The target is a DUF2007 domain-containing protein from Bacteroidota.

Target sequence: MKNSDEITLLYTCSEIDAQVIKDMLEENQIGAMVINSMNSGLVAGFSGGLQGIESKVFVAEKDIDKAKEILEEFKNSLSTES

Starting antibody Fv, with VH and VL each numbered sequentially: VH: DVQLQESGPSLVKPSQTLSLTCSVTGDSKSSDIWSWIRKFPGNRLEYMGFVTDSNLLYYNPSLKSRISITRDTSKNQYYLDLNSVTTEDTATYYCANDQFDYWGQGTLVTVSA VL: DIVLTQSPATLSVTPGNSVSLSCRASQSVDKDLHWYQQKSHESPRLLIKYASQLESGIPSRFSGSGSGTDFTLSINSVETEDFGMYFCQQAEDLPLTFGGGTKLEIK

Here is the predicted structure of the unmutated complex.
């Protein structure tokens, strides 16, 4: 039986965050890909924002539960506690 | 710039496995997703699947688990195996990078007794 | 699967005239629609990405428009090197799919 991944979206975020998440997934032996959205970005030759660029992180469905755990680790690493 | 080149046998018998290699040279680090596409006689193009450098795999359901895509990143080589072939698998096979702005030259594989 | 329907199947044109090629998707692909040229014995060549973005090195006589389900590739003042096959391709959803192609030939 062939190993075939059903691809599912894990998270949508900035390009920088997506790369960090991808690196964390790969360190845990989870394959991933990042697709950058270039929706109406050309619109923007002048548009309002850096936030016009978004990245989508995809993983295999079989890995989604573990990937979500790693995503929570990423989100917690962004927390600053005083 | 990246360069891709397909290689493998041009003639395969029915029921056997078609095996092809995509060799990538140049700036291969600018891409992460490596795809296989084939073109049938009559100009129909079919997306077959991809593998990423991190080993995420996707296969077109139309190939019903007959397909296997693997990689050897240390050699910058990506492999296509299509098993149980029939004459309907006769096509020109291409590999391409993630944005499909670089394609190999294509290799015609004929499936015939 | 998202079906892309290209029309016409064959388009005959005298060099110097302008043409438009149609690609229609069975469901919205937003702007994730790309155009390729393929001449005999060559691999596909990316012309237009994201419906309207001209790929580097492609002559400005090529342009693309549309979003959602209806897309057009336009060639102003067709040159003899433009004859060949043209394919649209969507990357909104897996599997990626291609249109059936339009053959551009000399009239």
């Amino acid at each position: 039986m062939k190993n075939s991944d059903e691809i599912t979206l894990l998270y949508t975020c900035s390009e920088i965050d997506a790369q960090v998440i991808k690196d964390m997934l790969e360190e845990n032996q989870i394959g991933a890909m990042v697709i950058n959205s270039m929706n109406s970005g050309l619109v923007a030759g002048f548009s309002g924002g850096l936030q016009g660029i978004e990245s989508k992180v995809f993983v295999a469905e079989k890995d989604i539960d573990k990937a979500k755990e790693i995503l929570e680790e990423f989100k917690n690493s962004l927390s600053t506690e005083s | 710039d990246v360069q891709l080149q397909e290689s493998g046998p041009s003639l395969v018998k029915p029921s056997q496995t078609l095996s092809l290699t995509c060799s990538v040279t140049g700036d291969s680090k600018s891409s992460d997703i490596w795809s296989w596409i084939r073109k049938f006689p009559g100009n129909r193009l079919e997306y077959m699947g991809f593998v990423t450098d991190s080993n995420l795999l996707y296969y077109n359901p139309s190939l019903k688990s007959r397909i296997s895509i693997t990689r050897d990143t240390s050699k910058n080589q990506y492999y296509l195996d299509l098993n149980s072939v029939t004459t309907e698998d006769t096509a020109t096979y291409y590999c391409a990078n993630d944005q499909f702005d670089y394609w190999g030259q294509g290799t015609l594989v004929t499936v015939s007794a | 699967d998202i079906v892309l329907t290209q029309s016409p199947a064959t388009l005959s044109v005298t060099p110097g005239n302008s043409v438009s090629l149609s690609c229609r998707a069975s469901q919205s692909v937003d702007k994730d629609l790309h155009w390729y040229q393929q001449k005999s014995h060559e691999s596909p060549r990316l012309l237009i990405k994201y419906a309207s973005q001209l790929e580097s090195g492609i002559p400005s006589r090529f342009s693309g428009s549309g979003s959602g389900t209806d897309f057009t590739l336009s060639i102003n003042s067709v040159e003899t090197e433009d004859f060949g096959m043209y394919f649209c391709q969507q990357a909104e959803d897996l599997p990626l799919t291609f249109g059936g192609g339009t053959k551009l030939e000399i009239k």

Every structure and effect described here is a computed prediction, not a measurement.

The first round pairs VH F50Y with VH S54Y. Predicted binding falls far behind that of the starting design, which remains the baseline. In that design, VH Phe50 packs against the target's Ile7 and Met33, while VH Ser54 lies against target Glu26 and hydrogen-bonds to the backbone of Ala32. The swaps bring a hydroxyl to a nonpolar contact and a large ring to a site held by a small side chain. Either could be costly, but the variant has no reliable pose from which to judge.

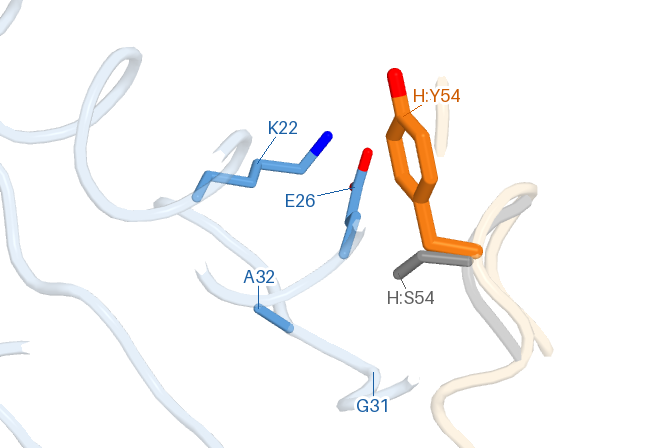
VH S54Y laid onto the baseline pose near target Lys22, Glu26, Gly31 and Ala32, with the old side chain gray, the new one orange and target residues blue. Throughout, dashed lines are the polar contacts of just the one model drawn; the text follows the consensus of the predictions, so the two can differ.

Round two tests VH Y58I and VL Y50N. The predicted verdict is a loss, and neither is kept. In the baseline, VH Tyr58 rests on the target's Ile7 and VL Tyr50 on its Met38. Aromatic rings offer broad surfaces to such hydrophobic side chains, so removing two at once plausibly costs packing, although the variant cannot be placed with confidence.

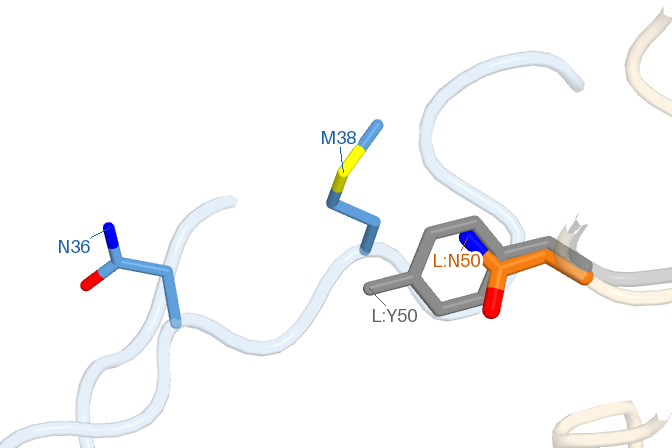
VL Y50N laid onto the baseline pose beside target Asn36 and Met38.

Round three combines VH S54T and VH L56Y. Relative to the baseline, the pair is predicted to strongly disfavor complex formation and is dropped. VH Leu56 sits in the second heavy-chain binding loop, CDR-H2, where it nestles among target Ile7, Gly31, Ala32, Met33, Val59 and Ala60. Tyrosine may be too long for this nonpolar niche, and threonine adds a branch near the hydrogen bond to Ala32. No dependable pose emerges to distinguish these possibilities.

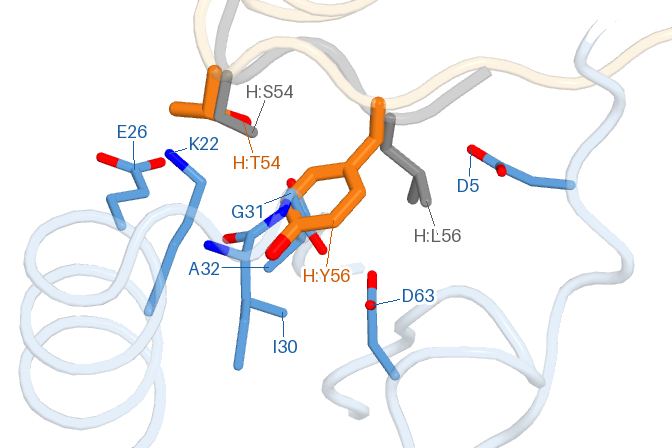
VH L56Y and S54T laid onto the baseline pose, with target residues including Asp5, Glu26, Gly31 and Ala32.

Round four introduces VH T52N, VH S54Q and VL E92L. Together they are expected to strengthen the complex, and they become part of the baseline. VH Gln54 keeps the hydrogen bond to the target's Ala32 backbone but gives up serine's packing on Glu26. VH Asn52 only grazes target Met33, much as threonine did. VL Leu92 brushes target Ser37 and Lys56, where glutamate had no steady partner, and VH Leu56 loses touch with target Gly31 and Val59. These modest changes do not clearly explain the gain, and no single swap can claim it.

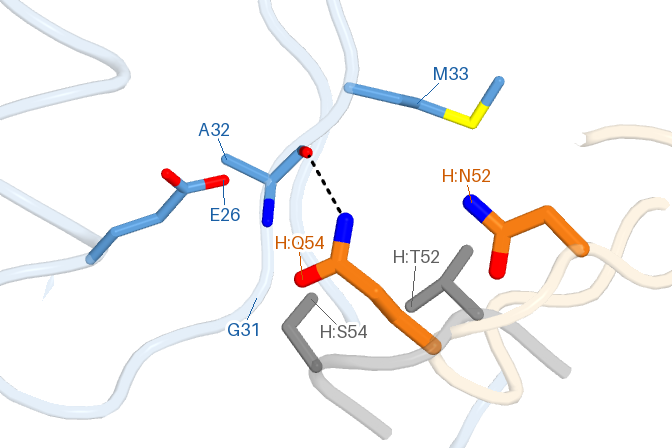
VH S54Q and T52N beside target Glu26, Gly31, Ala32 and Met33.

In round five, the swaps are VH L57T and VL A91G. Predicted binding trails that of the baseline, so both are set aside. VH Leu57 pairs its backbone with those of target Asp5 and Ile7, and packs on Asp5 and Glu6. Threonine preserves the pairing but trades the packing for hydrogen bonds to the Asp5 and Glu6 backbone. VL Gly91 loses alanine's light touch on target Gly45 and Ser47, and the pose shifts. Extra hydrogen bonds need not repay lost packing, since polar groups must shed water to form them, though the glycine may also contribute to the loss.

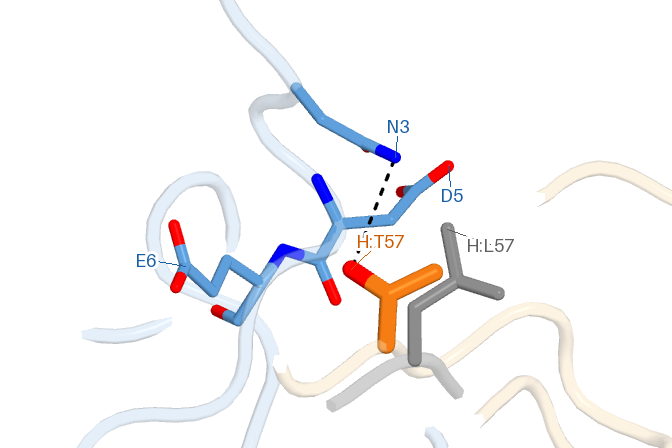
VH L57T beside target Asn3, Asp5 and Glu6.

Round six brings VH L56V, VH Y58R and VL K49R. The computed verdict is a heavy loss, and the baseline stands. Valine shortens the side chain with which VH Leu56 reaches target Ile7, Ala32, Met33 and Ala60. Arginine at VH 58 replaces the ring on target Ile7 with a charged group, while at VL 49 it alters a framework lysine that packs on target Leu42. With no trustworthy pose, weakened hydrophobic packing around Ile7 is only a plausible reading.

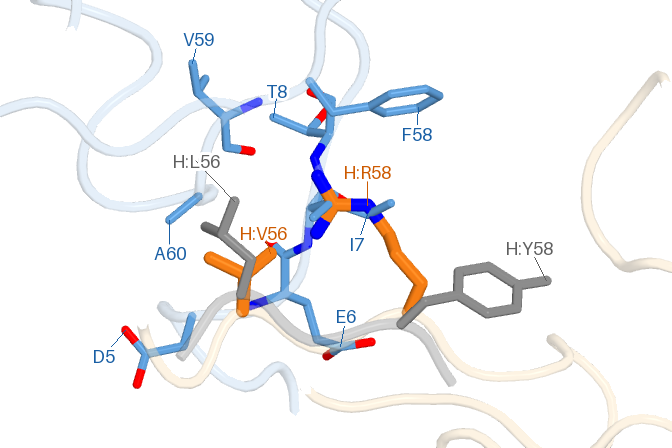
VH L56V and Y58R laid onto the baseline pose, with target residues including Ile7, Phe58, Val59 and Ala60.

Round seven makes three VH swaps, I33T, Q54A and Q99E. They seem to disfavor the modelled complex and are not retained. VH Ile33 packs on target Met33 and Phe46, whereas threonine just grazes Met33. VH Ala54 rests on target Glu26 without glutamine's hydrogen bond to Ala32, and VH Glu99 loses glutamine's contact with target Val43.

The pose shifts as well. VH Asn52 takes over the bond to Ala32, and VH Asp32 gains a salt bridge to target Lys22 while drawing close to the like-charged Glu26. Meanwhile, VH Leu57 loses its backbone bond to target Ile7, and both it and VH Tyr59 leave Glu6. The new polar contacts apparently fail to compensate.

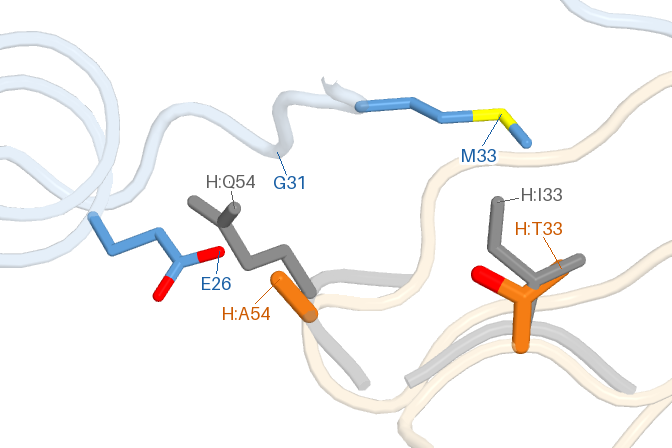
VH Q54A and I33T near target Glu26, Gly31 and Met33, with the old binder laid onto the new pose.

Round eight tries VH N52D, VH F100L and VL Y50M. These are expected to leave the strength of the complex about unchanged, and the baseline is kept. VL Tyr50 has by now an extensive role, packing on target Met38, Gly41 and Leu42 and hydrogen-bonding to Ser47 and the Val43 backbone. Methionine retains only the Met38 contact, and VH Leu100 loses phenylalanine's contact with target Gly45. In the shifted pose, VH Asp52 packs on target Met33 and VH Ile33 reaches Val43. These gains may offset the losses, or the target's glycine-rich stretch may simply contribute little.

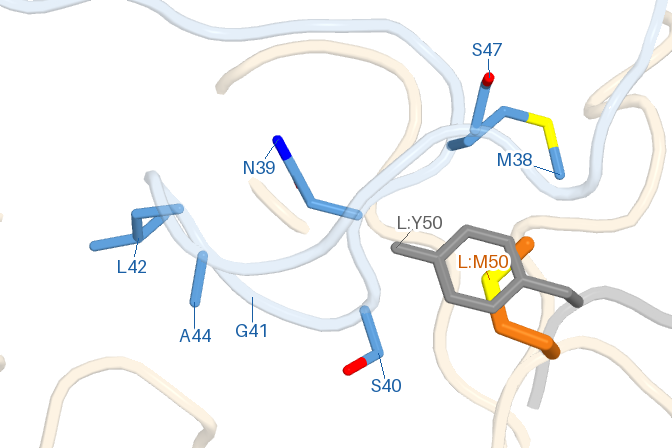
VL Y50M beside target residues including Met38, Gly41, Leu42 and Ser47.

Round nine couples VH Q54Y with VH F100L. Predicted binding is weaker than the baseline's, and neither swap goes forward. VH Tyr54 packs on target Glu26 and makes a backbone hydrogen bond with Gly31, replacing glutamine's bond to Ala32. VH Leu100 again lacks a steady contact. As in round seven, the pose shifts so that VH Asp32 approaches target Lys22 and Glu26, while VH Leu57 loses its backbone bond to Ile7 and some of its packing. Both rounds replace Gln54, suggesting that it helps hold CDR-H2 in register.

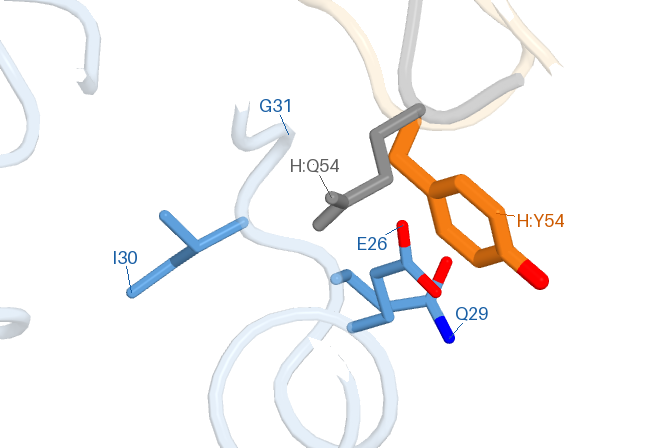
VH Q54Y near target Glu26, Gln29, Ile30 and Gly31, with the old binder laid onto the new pose.

Round ten applies VH N52K, VH L56I and VL L94E. The predicted verdict is a large loss, and all are discarded. Lysine puts a charge near target Met33, and glutamate replaces a VL leucine that packs on target Phe46. Isoleucine keeps the volume of VH Leu56 but branches closer to the backbone, which may fit poorly among target Ile7, Ala32, Met33 and Ala60. No credible pose is available to apportion the cost.

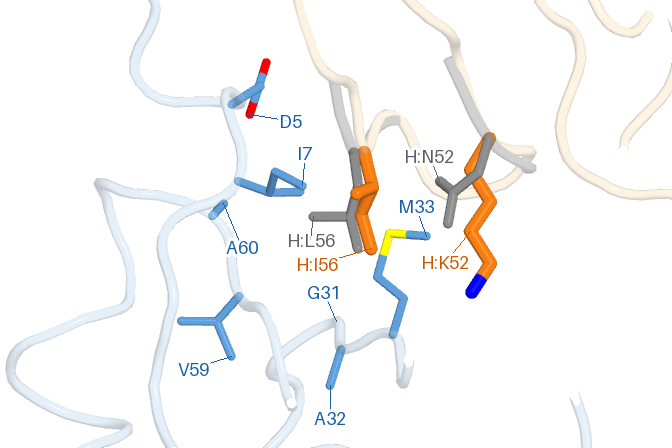
VH L56I and N52K laid onto the baseline pose, with target residues including Ile7, Ala32, Met33 and Ala60.

Round eleven joins VH S35F to VL L96I. Relative to the baseline, they are predicted to disfavor the complex sharply and are left behind. VH Ser35 skims target Phe46 and VL Leu96 packs on Gly45 and Phe46, but neither replacement holds a steady target contact. As the pose moves, the hydrogen bond to target Ala32 passes from VH Gln54 to Asn52, and VH Tyr59 leaves target Glu6. Some packing is gained on target Met33 and Val59. The contacts alone hardly explain so large a drop, though the new ring may crowd the region where VH meets VL.

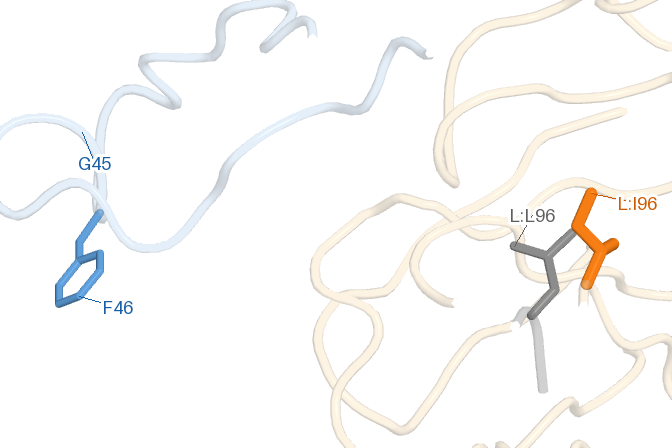
VL L96I beside target Gly45 and Phe46.

Round twelve changes VH D98F and VL L96Y. The pair is expected to strengthen the complex and is adopted into the baseline. VH Asp98 formed a backbone hydrogen bond with target Phe46, whereas phenylalanine packs on Ile35, a hydrophobic strand residue. VL Tyr96 gives up leucine's contacts with target Gly45 and Phe46 and lightly touches Ile35 too. In the new pose, VH Leu57 reaches target Asn3, VL Lys31 packs on target Met38, and VL Asp32 on Ser37. Covering the nonpolar strand seems to be worth more than holding Phe46, although the two swaps cannot be separated.

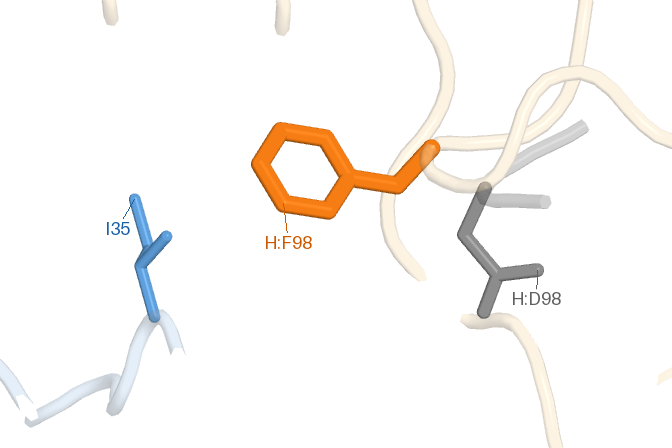
VH D98F beside target Ile35.

Round thirteen consists of VH I33V, W34L and Q99E. Predicted binding surpasses that of the baseline, and all three are carried forward. VH Val33 packs on target Met33 as isoleucine did, while VH positions 34 and 99 have no steady target contact before or after. The one addition is that VH Phe98 now reaches target Met33 as well as Ile35. Smaller neighbors may let the ring settle, making the benefit indirect. Q99E also appeared in the unsuccessful seventh round, a reminder that a grouped outcome says little about each member.

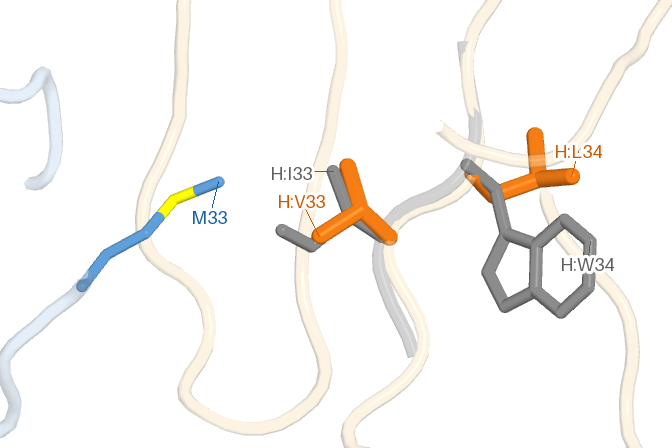
VH I33V and W34L with target Met33.

Round fourteen tests VH Y58S and VH F98Y. The computed verdict is a loss, leaving the baseline as it is. VH Ser58 still contacts target Ile7, but has much less surface to offer than tyrosine. VH Tyr98 keeps target Met33 and loses Ile35, perhaps because its hydroxyl is awkward on this nonpolar patch. VH Val33 also slips off target Met33, and VL Asp32 off Met38.

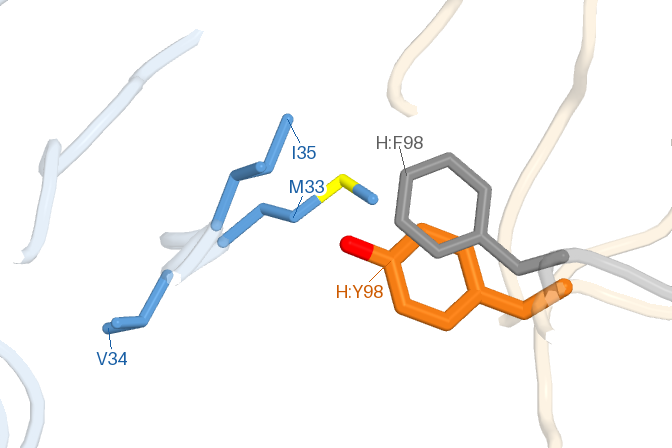
VH F98Y beside target Met33, Val34 and Ile35.

Round fifteen combines VH F50W, VH Y58A and VL L92R. They appear to disfavor the predicted complex and are not kept. VH Trp50 contacts the same target Ile7 and Met33 as phenylalanine, and VH Ala58 still touches Ile7, so an unchanged set of partners can conceal a changed fit. VH Leu56 moves off target Ala60 toward Gly31 and Val59. VL Arg92 gains a hydrogen bond to target Asn39, but VL Asp32 loses its packing on Met38 and VL Asp93 its salt bridge to target Lys56. Repulsion between the new arginine and that lysine is one possible cause.

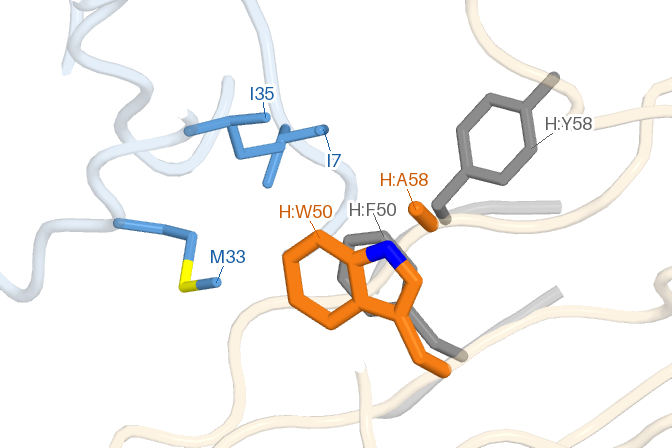
VH F50W and Y58A beside target Ile7, Met33 and Ile35.

The best design is the baseline reached in round thirteen, carrying VH I33V, W34L, T52N, S54Q, D98F and Q99E with VL E92L and L96Y. It is predicted to bind far better than the starting design, and its interface is modelled with confidence.

Final sequence: VH: DVQLQESGPSLVKPSQTLSLTCSVTGDSKSSDVLSWIRKFPGNRLEYMGFVNDQNLLYYNPSLKSRISITRDTSKNQYYLDLNSVTTEDTATYYCANFEFDYWGQGTLVTVSA VL: DIVLTQSPATLSVTPGNSVSLSCRASQSVDKDLHWYQQKSHESPRLLIKYASQLESGIPSRFSGSGSGTDFTLSINSVETEDFGMYFCQQALDLPYTFGGGTKLEIK

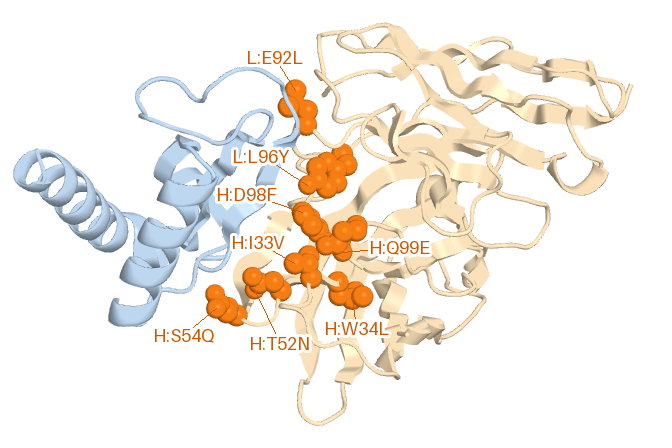
The whole final complex, with the target pale blue, the binder pale orange and side chains that differ from the start as orange spheres.

The predictions favor a binder that covers the target's hydrophobic strand residues Ile7, Met33 and Ile35. Phenylalanines at VH 50 and 98, a small aliphatic residue at VH 33, leucine at VH 56 and tyrosine at VH 58 supply that cover. Around it, the favored arrangement has VH Leu57 pairing its backbone with target Asp5 and Ile7, and VH Gln54 hydrogen-bonding to target Glu26 and the Ala32 backbone. The light chain surrounds target Met38 with VL Lys31, Asp32 and Tyr50, and offers an acidic VL Asp93 to target Lys56.

The predictions argue against replacing VH Leu56 or Tyr58, adding hydroxyls to the two phenylalanines, or placing a large ring at VH 35 or 54. Each was tried only alongside other swaps, so these cautions are inferences. Overall, the models favor close nonpolar packing and an intact backbone pairing, and give little reason to trade either for an extra hydrogen bond or salt bridge.